# Side-chain choices in a minibinder against RadC

The target is the DNA repair protein RadC from Pseudomonadota, or possibly one domain of it. The binding site is a largely helical surface where hydrophobic side chains lie among basic ones, bordered by loops that offer a histidine, an aspartate and backbone hydrogen-bonding groups.

Target sequence: MSQPSFPSIESALLVRDAQGRYLPATTDQILEAARLAVDQKMVRGTAFTSPAVVKEYLTAKLAGFDVEVFAVLFLDSRHRLIEYVEMFQGSLNQASVYPREVVKAALQRHAAAVIVAHNHPSGSPEPSEADKALTTHLKKALALLDVRTLDHIIVAGQETVSFAERGLL

Starting binder, 78 residues: DFDPNFDRRPVRRFQDLLAQIHREFPRQMSDRNYRYFFRAAARAGSARQLRAVQLRFFLEFADVDGANVDYLDAVARR

The predicted pose of the binder on its target:
Amino acid sequence: MSQPSFPSIESALLVRDAQGRYLPATTDQILEAARLAVDQKMVRGTAFTSPAVVKEYLTAKLAGFDVEVFAVLFLDSRHRLIEYVEMFQGSLNQASVYPREVVKAALQRHAAAVIVAHNHPSGSPEPSEADKALTTHLKKALALLDVRTLDHIIVAGQETVSFAERGLL
Amino acid sequence: DFDPNFDRRPVRRFQDLLAQIHREFPRQMSDRNYRYFFRAAARAGSARQLRAVQLRFFLEFADVDGANVDYLDAVARR
Repeated sequence: MSQPSFPSIESALLVRDAQGRYLPATTDQILEAARLAVDQKMVRGTAFTSPAVVKEYLTAKLAGFDVEVFAVLFLDSRHRLIEYVEMFQGSLNQASVYPREVVKAALQRHAAAVIVAHNHPSGSPEPSEADKALTTHLKKALALLDVRTLDHIIVAGQETVSFAERGLL
Repeated sequence: DFDPNFDRRPVRRFQDLLAQIHREFPRQMSDRNYRYFFRAAARAGSARQLRAVQLRFFLEFADVDGANVDYLDAVARR
């Protein structure tokens, strides 16, 4: 028995071109539509306190990147989304994730809290020692200016890991 | 703006941070700058006004040369 095949992207969705023809959606078109769809769900002021809501949103926003991307959800005092921002790219560690820039961005947006996130293109959602170290460093820097770090979510395809659920915060 | 229900505990925490930086790093934070930010925070009448003071402080003292970022990192490790 062969492995189960994935549904074909060509059979899942169609897009209408400028000439009125229906063509299979490209992977990038599907991913962009998913990013827009999760933003539409947030228009109603959903609080980002449920792990399921956070994971669903970040899985869609961070899907499809070939490099590591570090993103921040800036939240108000009721934990509603102020803004999602992709802040850093490339090999993520304490030398490439700058607490100064995250603190500045949080203050500019009047954020009371953040959720931080990044993807692992490798496909493993397991936190590295570098991930743990940068998270501790960033949490302490934000706390000096009274901004709480609620979680760090790692996204690897459809899998996620929450630092809060693992006791790593 | 002015918020009569503004919780002033964040003002005091920020003033305590300013005092700590001024005491430990007086070359980076002069008496004049310390008093300026201390008083600006005291005058804040809302969380938004306090955040504006904090942002100005951060831009003045957490510049690209990294000196204040190194201090904030060191305090965060304590």

Every structure and every effect on binding described here comes from computation, not experiment.

The starting binder meets the target mainly through helix 3, with additional contacts from helix 1. Each candidate is made from the template, meaning the best design so far, and is compared with it. All edits are in the binder.

## Candidate 1: p.Phe14Ala

Binder Phe14, in helix 1, rests against target Leu145. What happens when it becomes alanine?

Result: Predicted binding is reduced. Alanine removes the whole aromatic ring, and the binder can no longer be placed reliably on the target. The lost bulk may have supported either the interface or the binder's own fold. The template stays.

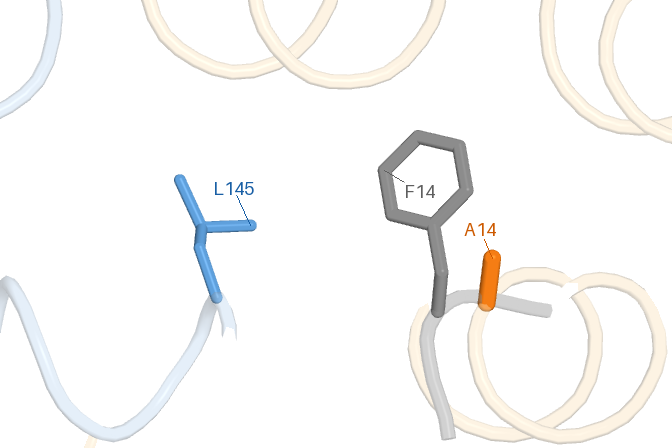
The p.Phe14Ala edit beside target Leu145, with the old side chain in gray, the new one in orange and the target in blue. Here and below, any dashes link polar atoms that lie close in one sampled model; the discussion ignores those that don't recur across predictions.

## Candidate 2: p.Phe14Ile

How does isoleucine fare at the same position?

Result: The edit is predicted to be neutral and is not kept. Ile14 has no stable contact with the target, while binder Gln54 gains hydrogen bonds to target Asp146 and the Leu145 backbone. Taken with alanine, this suggests that position 14 needs hydrophobic bulk more than a ring.

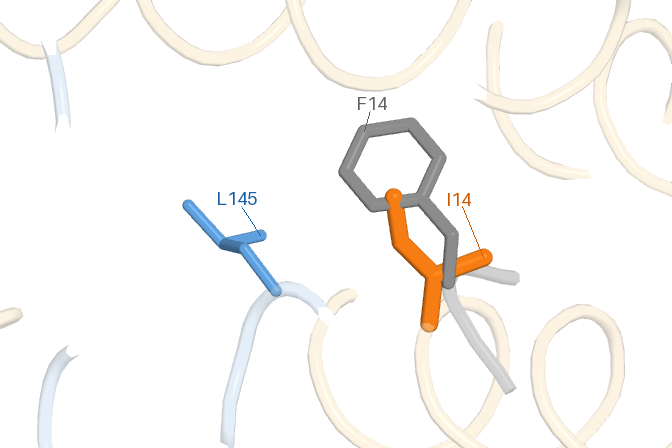
The p.Phe14Ile edit beside target Leu145.

## Candidate 3: p.Asp73Glu

Binder Asp73, in helix 3, lies against target His137. What does a longer acidic side chain do?

Result: Predicted binding is essentially unchanged. Glutamate keeps the charge but loses the histidine contact, which therefore seems to contribute little. The template retains Asp73.

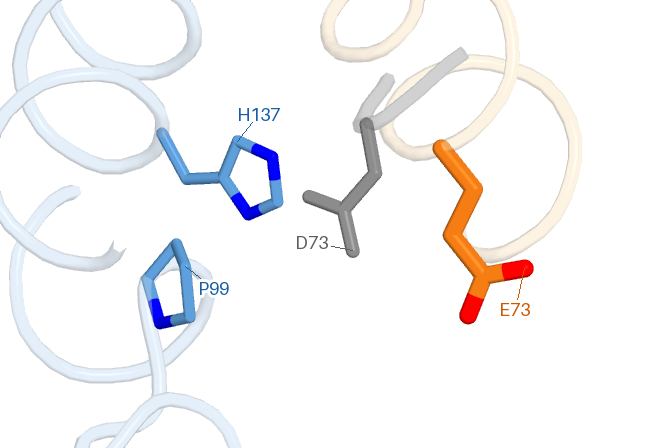
The p.Asp73Glu edit with target Pro99 and His137.

## Candidate 4: p.Leu55Arg/p.Glu60Arg

In binder helix 3, Leu55 meets target Leu107 and Gln108, whereas Glu60 has no regular partner on the target. What if both become arginine?

Result: The pair is predicted to be deleterious and is dropped. No dependable binding arrangement emerges. Placing a charge against hydrophobic target Leu107, on an already basic surface, is a plausible cause, but the two edits cannot be judged separately.

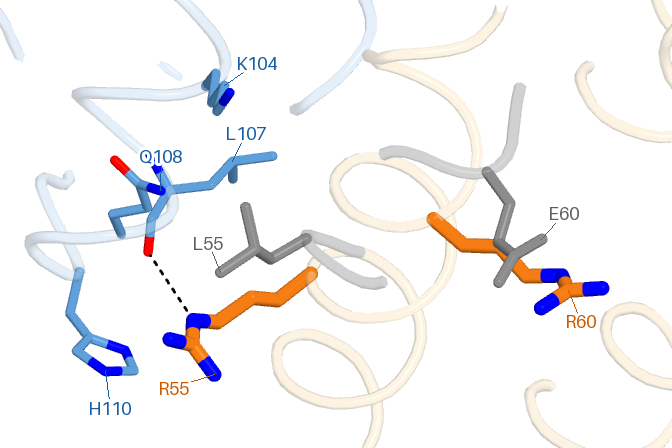
The p.Leu55Arg/p.Glu60Arg edits with target Lys104, Leu107, Gln108 and His110.

## Candidate 5: p.Arg51Leu

Binder Arg51, in helix 3, lies along target Leu107 and His110 and hydrogen-bonds to the target backbone at Ala111 and Leu145. What is the effect of leucine here?

Result: The predicted effect is negative, and the binder's position becomes uncertain. Leucine offers hydrophobic surface but lacks arginine's reach and side-chain hydrogen-bond donors, so it probably forfeits an anchor to the target backbone. Arg51 remains.

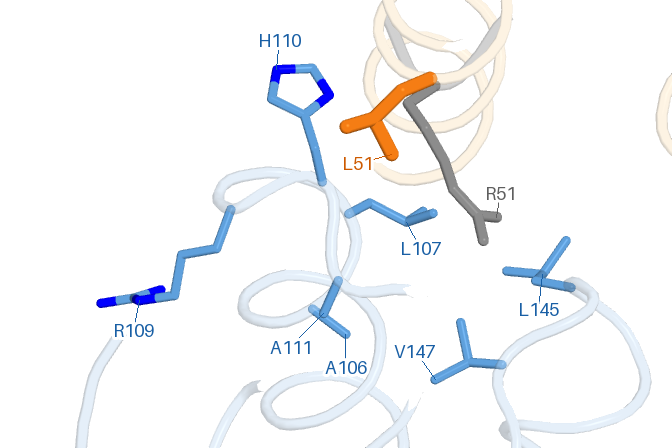
The p.Arg51Leu variant laid onto the template's pose, with target residues including Leu107, His110, Ala111 and Leu145.

## Candidate 6: p.Ala62Val/p.Asn68Phe

Neither Ala62 nor Asn68, both in binder helix 3, touches the target consistently. What follows from making both larger and more hydrophobic?

Result: Predicted binding is improved, and this candidate becomes the template. Neither new side chain makes a steady target contact. Elsewhere, binder Asp63 gains a salt bridge with target Lys104 and binder Arg77 meets target His137, while binder Phe58 leaves target Leu145. The helix may settle differently, though neither edit can be credited alone.

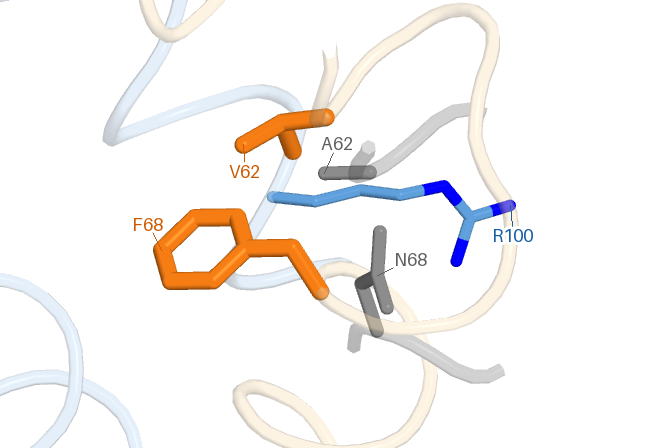
The p.Ala62Val/p.Asn68Phe edits with target Arg100.

## Candidate 7: p.Ala52Asp

Binder Ala52, in helix 3, has no lasting contact with the target. What does aspartate do there?

Result: The edit is predicted to stabilize the complex. Asp52 forms a hydrogen bond to target His110, and so does binder Arg48, one turn away. The carboxylate suits a histidine partner and may also help orient the arginine. Asp52 is carried forward.

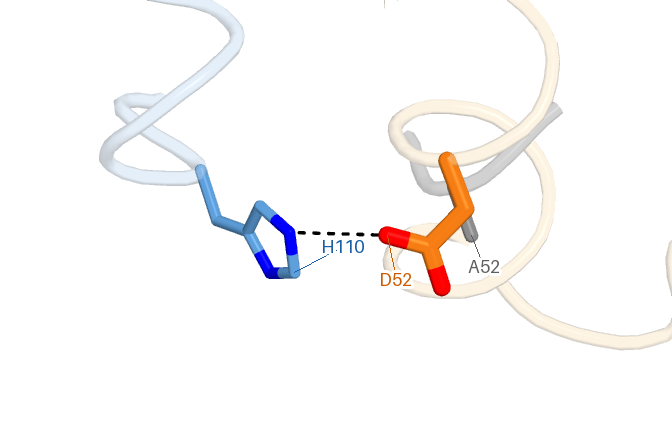
The p.Ala52Asp edit with target His110.

## Candidate 8: p.Val62Gly

Val62, in binder helix 3, now just grazes target Arg100. What happens without its side chain?

Result: The edit is predicted to be strongly deleterious, leaving no well-defined complex. So light a contact hardly explains so large a loss. Glycine's flexibility may weaken the helix that carries most of the interface. The template keeps Val62.

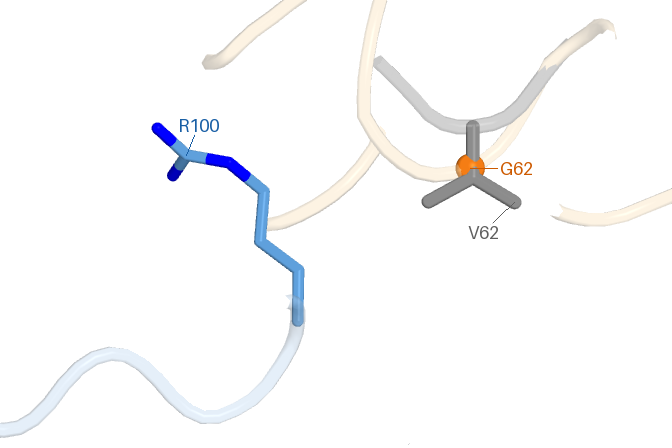
The p.Val62Gly variant laid onto the template's pose, with target Arg100.

## Candidate 9: p.Phe2Asn/p.Gly45Arg

Binder Phe2 and Gly45 sit in loops and have no stable target partners. How do asparagine and arginine, respectively, affect the design?

Result: Together they are predicted to be neutral. Neither new residue engages the target, and a contact between binder Ala76 and target His137 disappears at no evident cost. Neither edit is kept.

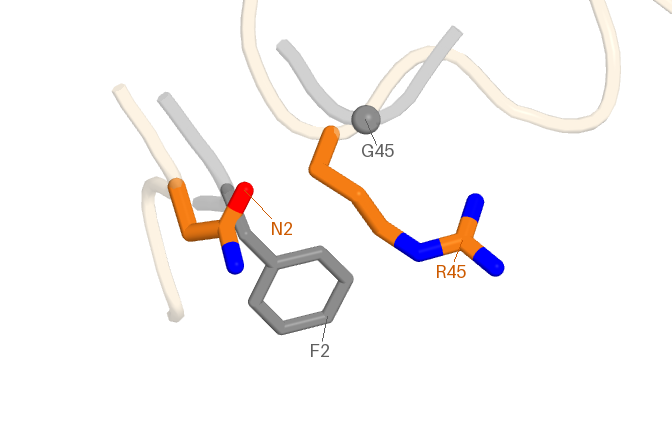
The p.Phe2Asn/p.Gly45Arg edits, with no target residue close enough to draw.

## Candidate 10: p.Gly66Phe

Gly66 lies within binder helix 3 and makes no consistent target contact. What does adding an aromatic ring do?

Result: Predicted binding stays about the same. Phe66 finds no steady partner on the target, so the ring presumably adds little buried interface. The template retains Gly66.

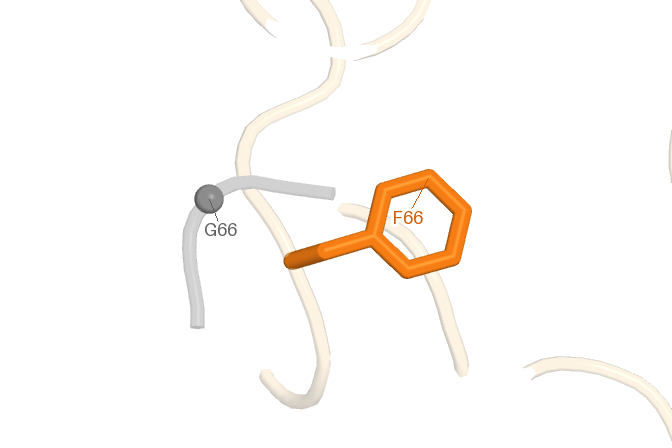
The p.Gly66Phe edit, with no target residue near enough to show.

## Candidate 11: p.Asp65Val

Binder Asp65, also in helix 3, has no settled contact with the target. What if valine replaces it?

Result: The predicted effect is positive, and Val65 enters the template. The valine only brushes target Leu144, but contacts shift farther along the helix. Binder Asp73 gains a salt bridge with target Lys140, binder Leu72 leaves target Ala141 and Leu144, and binder Ala76 leaves target His137. The benefit may come more from this repositioning than from valine's own contact.

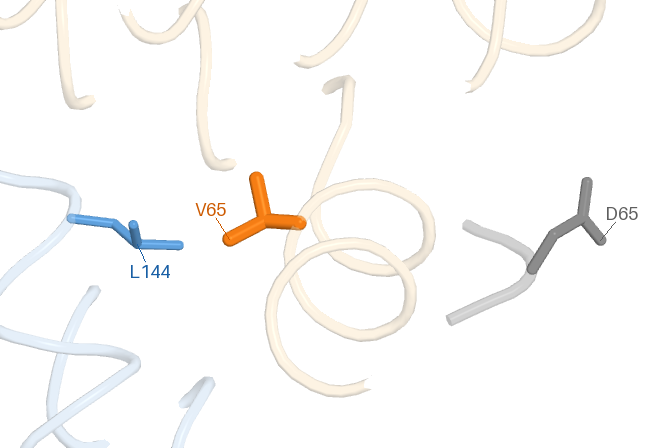
The p.Asp65Val edit with target Leu144, the old binder laid onto the new pose.

## Candidate 12: p.Phe58Leu

Phe58, in binder helix 3, touches target Arg100, Val103, Lys104, Leu107 and Leu145. How does leucine compare?

Result: Predicted binding is greatly reduced, and the binder has no reliable placement. A broad ring can span the hydrophobic residues and the aliphatic stems of the basic ones. Leucine is probably too small, or the wrong shape, to fill that space. Phe58 stays.

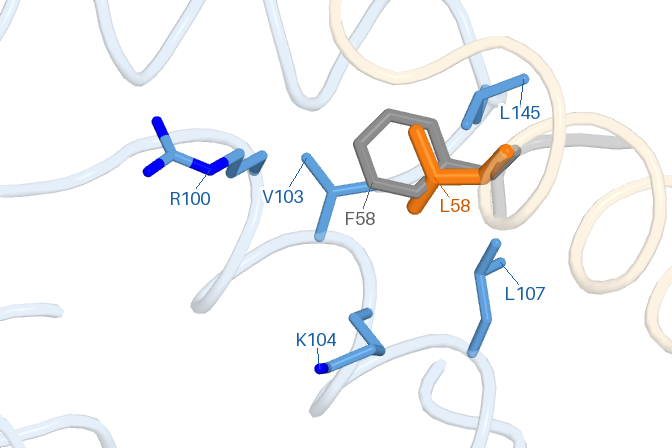
The p.Phe58Leu edit with target Arg100, Val103, Lys104, Leu107 and Leu145.

## Candidate 13: p.Leu59Lys

Binder Leu59, in helix 3, leans on target Lys104. What is the effect of lysine at this position?

Result: The edit is predicted to destabilize the complex severely and is discarded. Lys59 loses that contact and only skims target Gln108, plausibly because the two lysines repel each other. Target His110 also loses its packing with binder Arg51 and its hydrogen bond with binder Asp52.

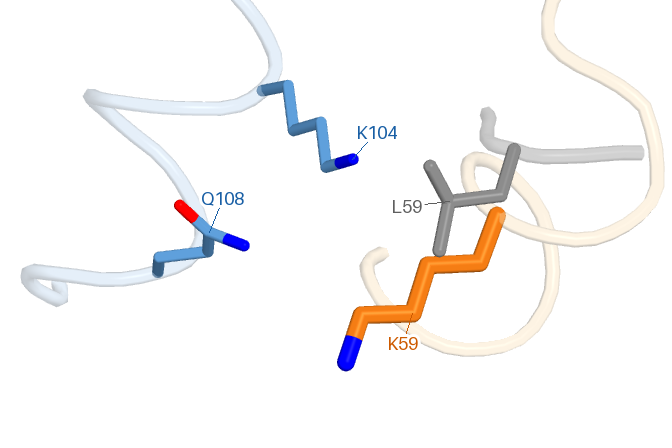
The p.Leu59Lys edit with target Lys104 and Gln108.

## Candidate 14: p.Pro10Arg

Pro10, in binder helix 1, makes glancing contact with target Asp146. What does arginine do in its place?

Result: The predicted effect is negative, so Pro10 remains. Despite its complementary charge, Arg10 forms no salt bridge, and the contact stays marginal. Binder Asp73 gains a hydrogen bond to target His137, while binder Asp52 loses its bond to target His110. That exchange may be unfavorable, but the local contacts do not explain the outcome.

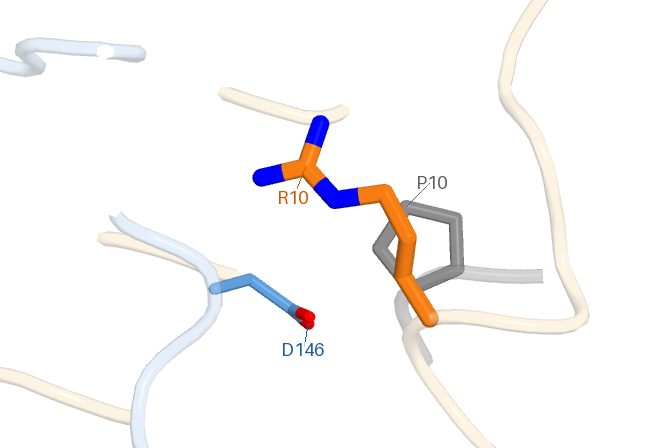
The p.Pro10Arg edit with target Asp146.

## Candidate 15: p.Gly66Phe

In the template carrying Val65, binder Gly66 still has no steady target contact. How does phenylalanine fare at this helix 3 position?

Result: The edit is predicted to be beneficial and joins the template. Phe66 now nestles against target Pro99, Arg100, His137 and Ala141, bridging two helical stretches of the site. Only p.Asp65Val distinguishes this design from candidate 10, where the same edit is neutral. Valine may position the helix so that the ring can reach the target.

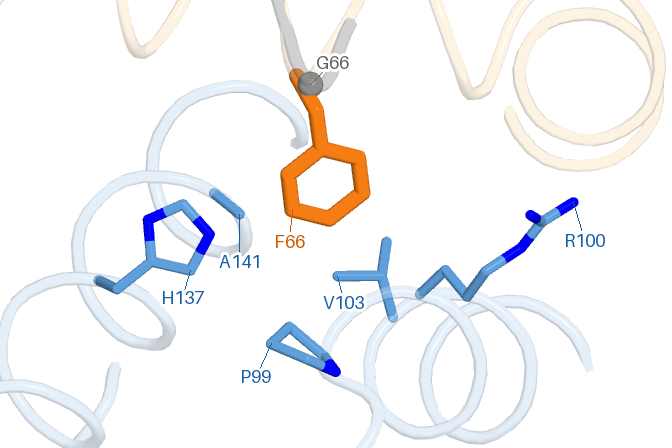
The p.Gly66Phe edit with target Pro99, Arg100, Val103, His137 and Ala141.

## Candidate 16: p.Arg51His/p.Val69Glu

In helix 3, binder Arg51 now hydrogen-bonds to the target backbone at Ala111, Leu145 and Asp146, and binder Val69 sits against target Lys140, Ala141 and Leu144. What happens with histidine and glutamate, respectively?

Result: Predicted binding is reduced, and the template stands. His51 touches and hydrogen-bonds to target His110 but loses the backbone bonds and the contact with target Leu107. Glu69 keeps target Lys140 and Leu144 but loses Ala141. Binder Asp52 gives up its hydrogen bond, binder Gln54 moves from target Leu145 to Leu107, and binder Phe58 regains target Leu145. The missing backbone bonds are a likely cause, though a charge beside target Leu144 could contribute.

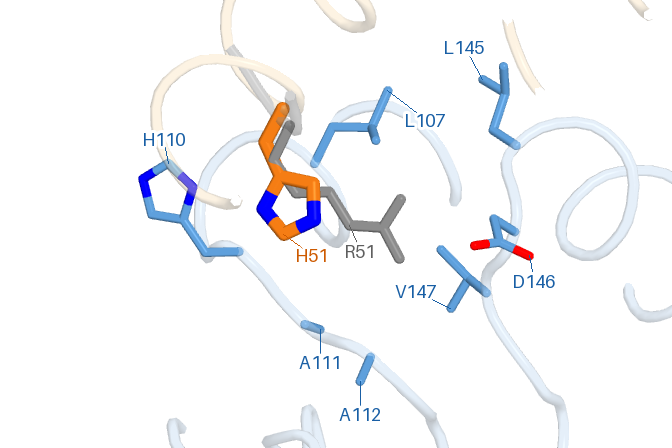
The p.Arg51His edit with target residues including Leu107, His110, Ala111, Leu145 and Asp146.

## Candidate 17: p.Arg51Asp/p.Gln54Ile

Binder Gln54, a turn from Arg51 in helix 3, contacts target Leu145. What follows from aspartate at 51 together with isoleucine at 54?

Result: The pair is predicted to destabilize the complex and is not kept. Ile54 covers target Leu107 and Leu145, and binder Phe58 also reaches the latter. Asp51 touches and hydrogen-bonds to target His110, but the backbone bonds vanish, as does the bond from binder Asp52. The extra hydrophobic packing apparently cannot offset these losses, although neither edit is tested alone.

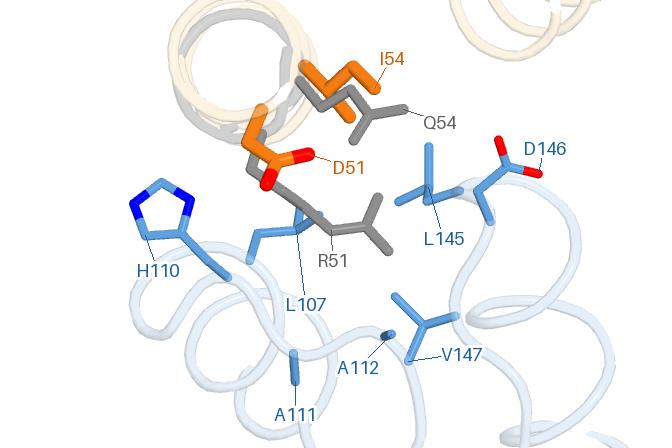
The p.Arg51Asp/p.Gln54Ile edits with target residues including Leu107, His110, Ala111, Leu145 and Asp146.

## The best design

Candidate 15 is the best of the series, carrying p.Ala52Asp/p.Ala62Val/p.Asp65Val/p.Gly66Phe/p.Asn68Phe. Its predicted binding is far better than that of the starting binder, and its interface is modelled with confidence.

Final sequence: DFDPNFDRRPVRRFQDLLAQIHREFPRQMSDRNYRYFFRAAARAGSARQLRDVQLRFFLEFVDVVFAFVDYLDAVARR

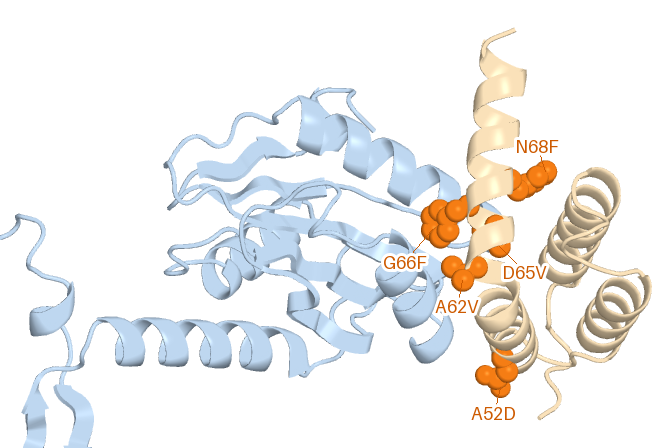
The whole final complex, with the target in pale blue, the binder in pale orange and the side chains that differ from the start as orange spheres.

## What this target wants from a binder

The predictions favor a helix with a long hydrophobic face. At its center, binder Phe58 spans target Arg100, Val103, Lys104 and Leu107, flanked by binder Leu55, Leu59 and Val62. A second ring at binder position 66 extends this face toward target Pro99 and His137 when valine, rather than aspartate, precedes it. Binder Leu17, Phe68 and Val69 gather around target Leu144, and binder position 14 appears to need a bulky hydrophobic residue even without a steady target contact.

Polar contacts are favored at both ends of that face. At one end, binder Arg51 hydrogen-bonds to the target backbone, binder Arg48 and Asp52 hydrogen-bond to target His110, and binder Arg13 pairs with target Asp146. At the other, binder Asp73 forms a salt bridge with target Lys140.

In the binder, the predictions most strongly disfavor shrinking Phe58 to leucine, placing lysine at 59 and placing glycine at 62. They also weigh against every tested replacement of Arg51, alanine at 14, arginine at 10, and arginines at 55 and 60 together. An edit that is predicted to be neutral can merit another test once a neighboring residue changes.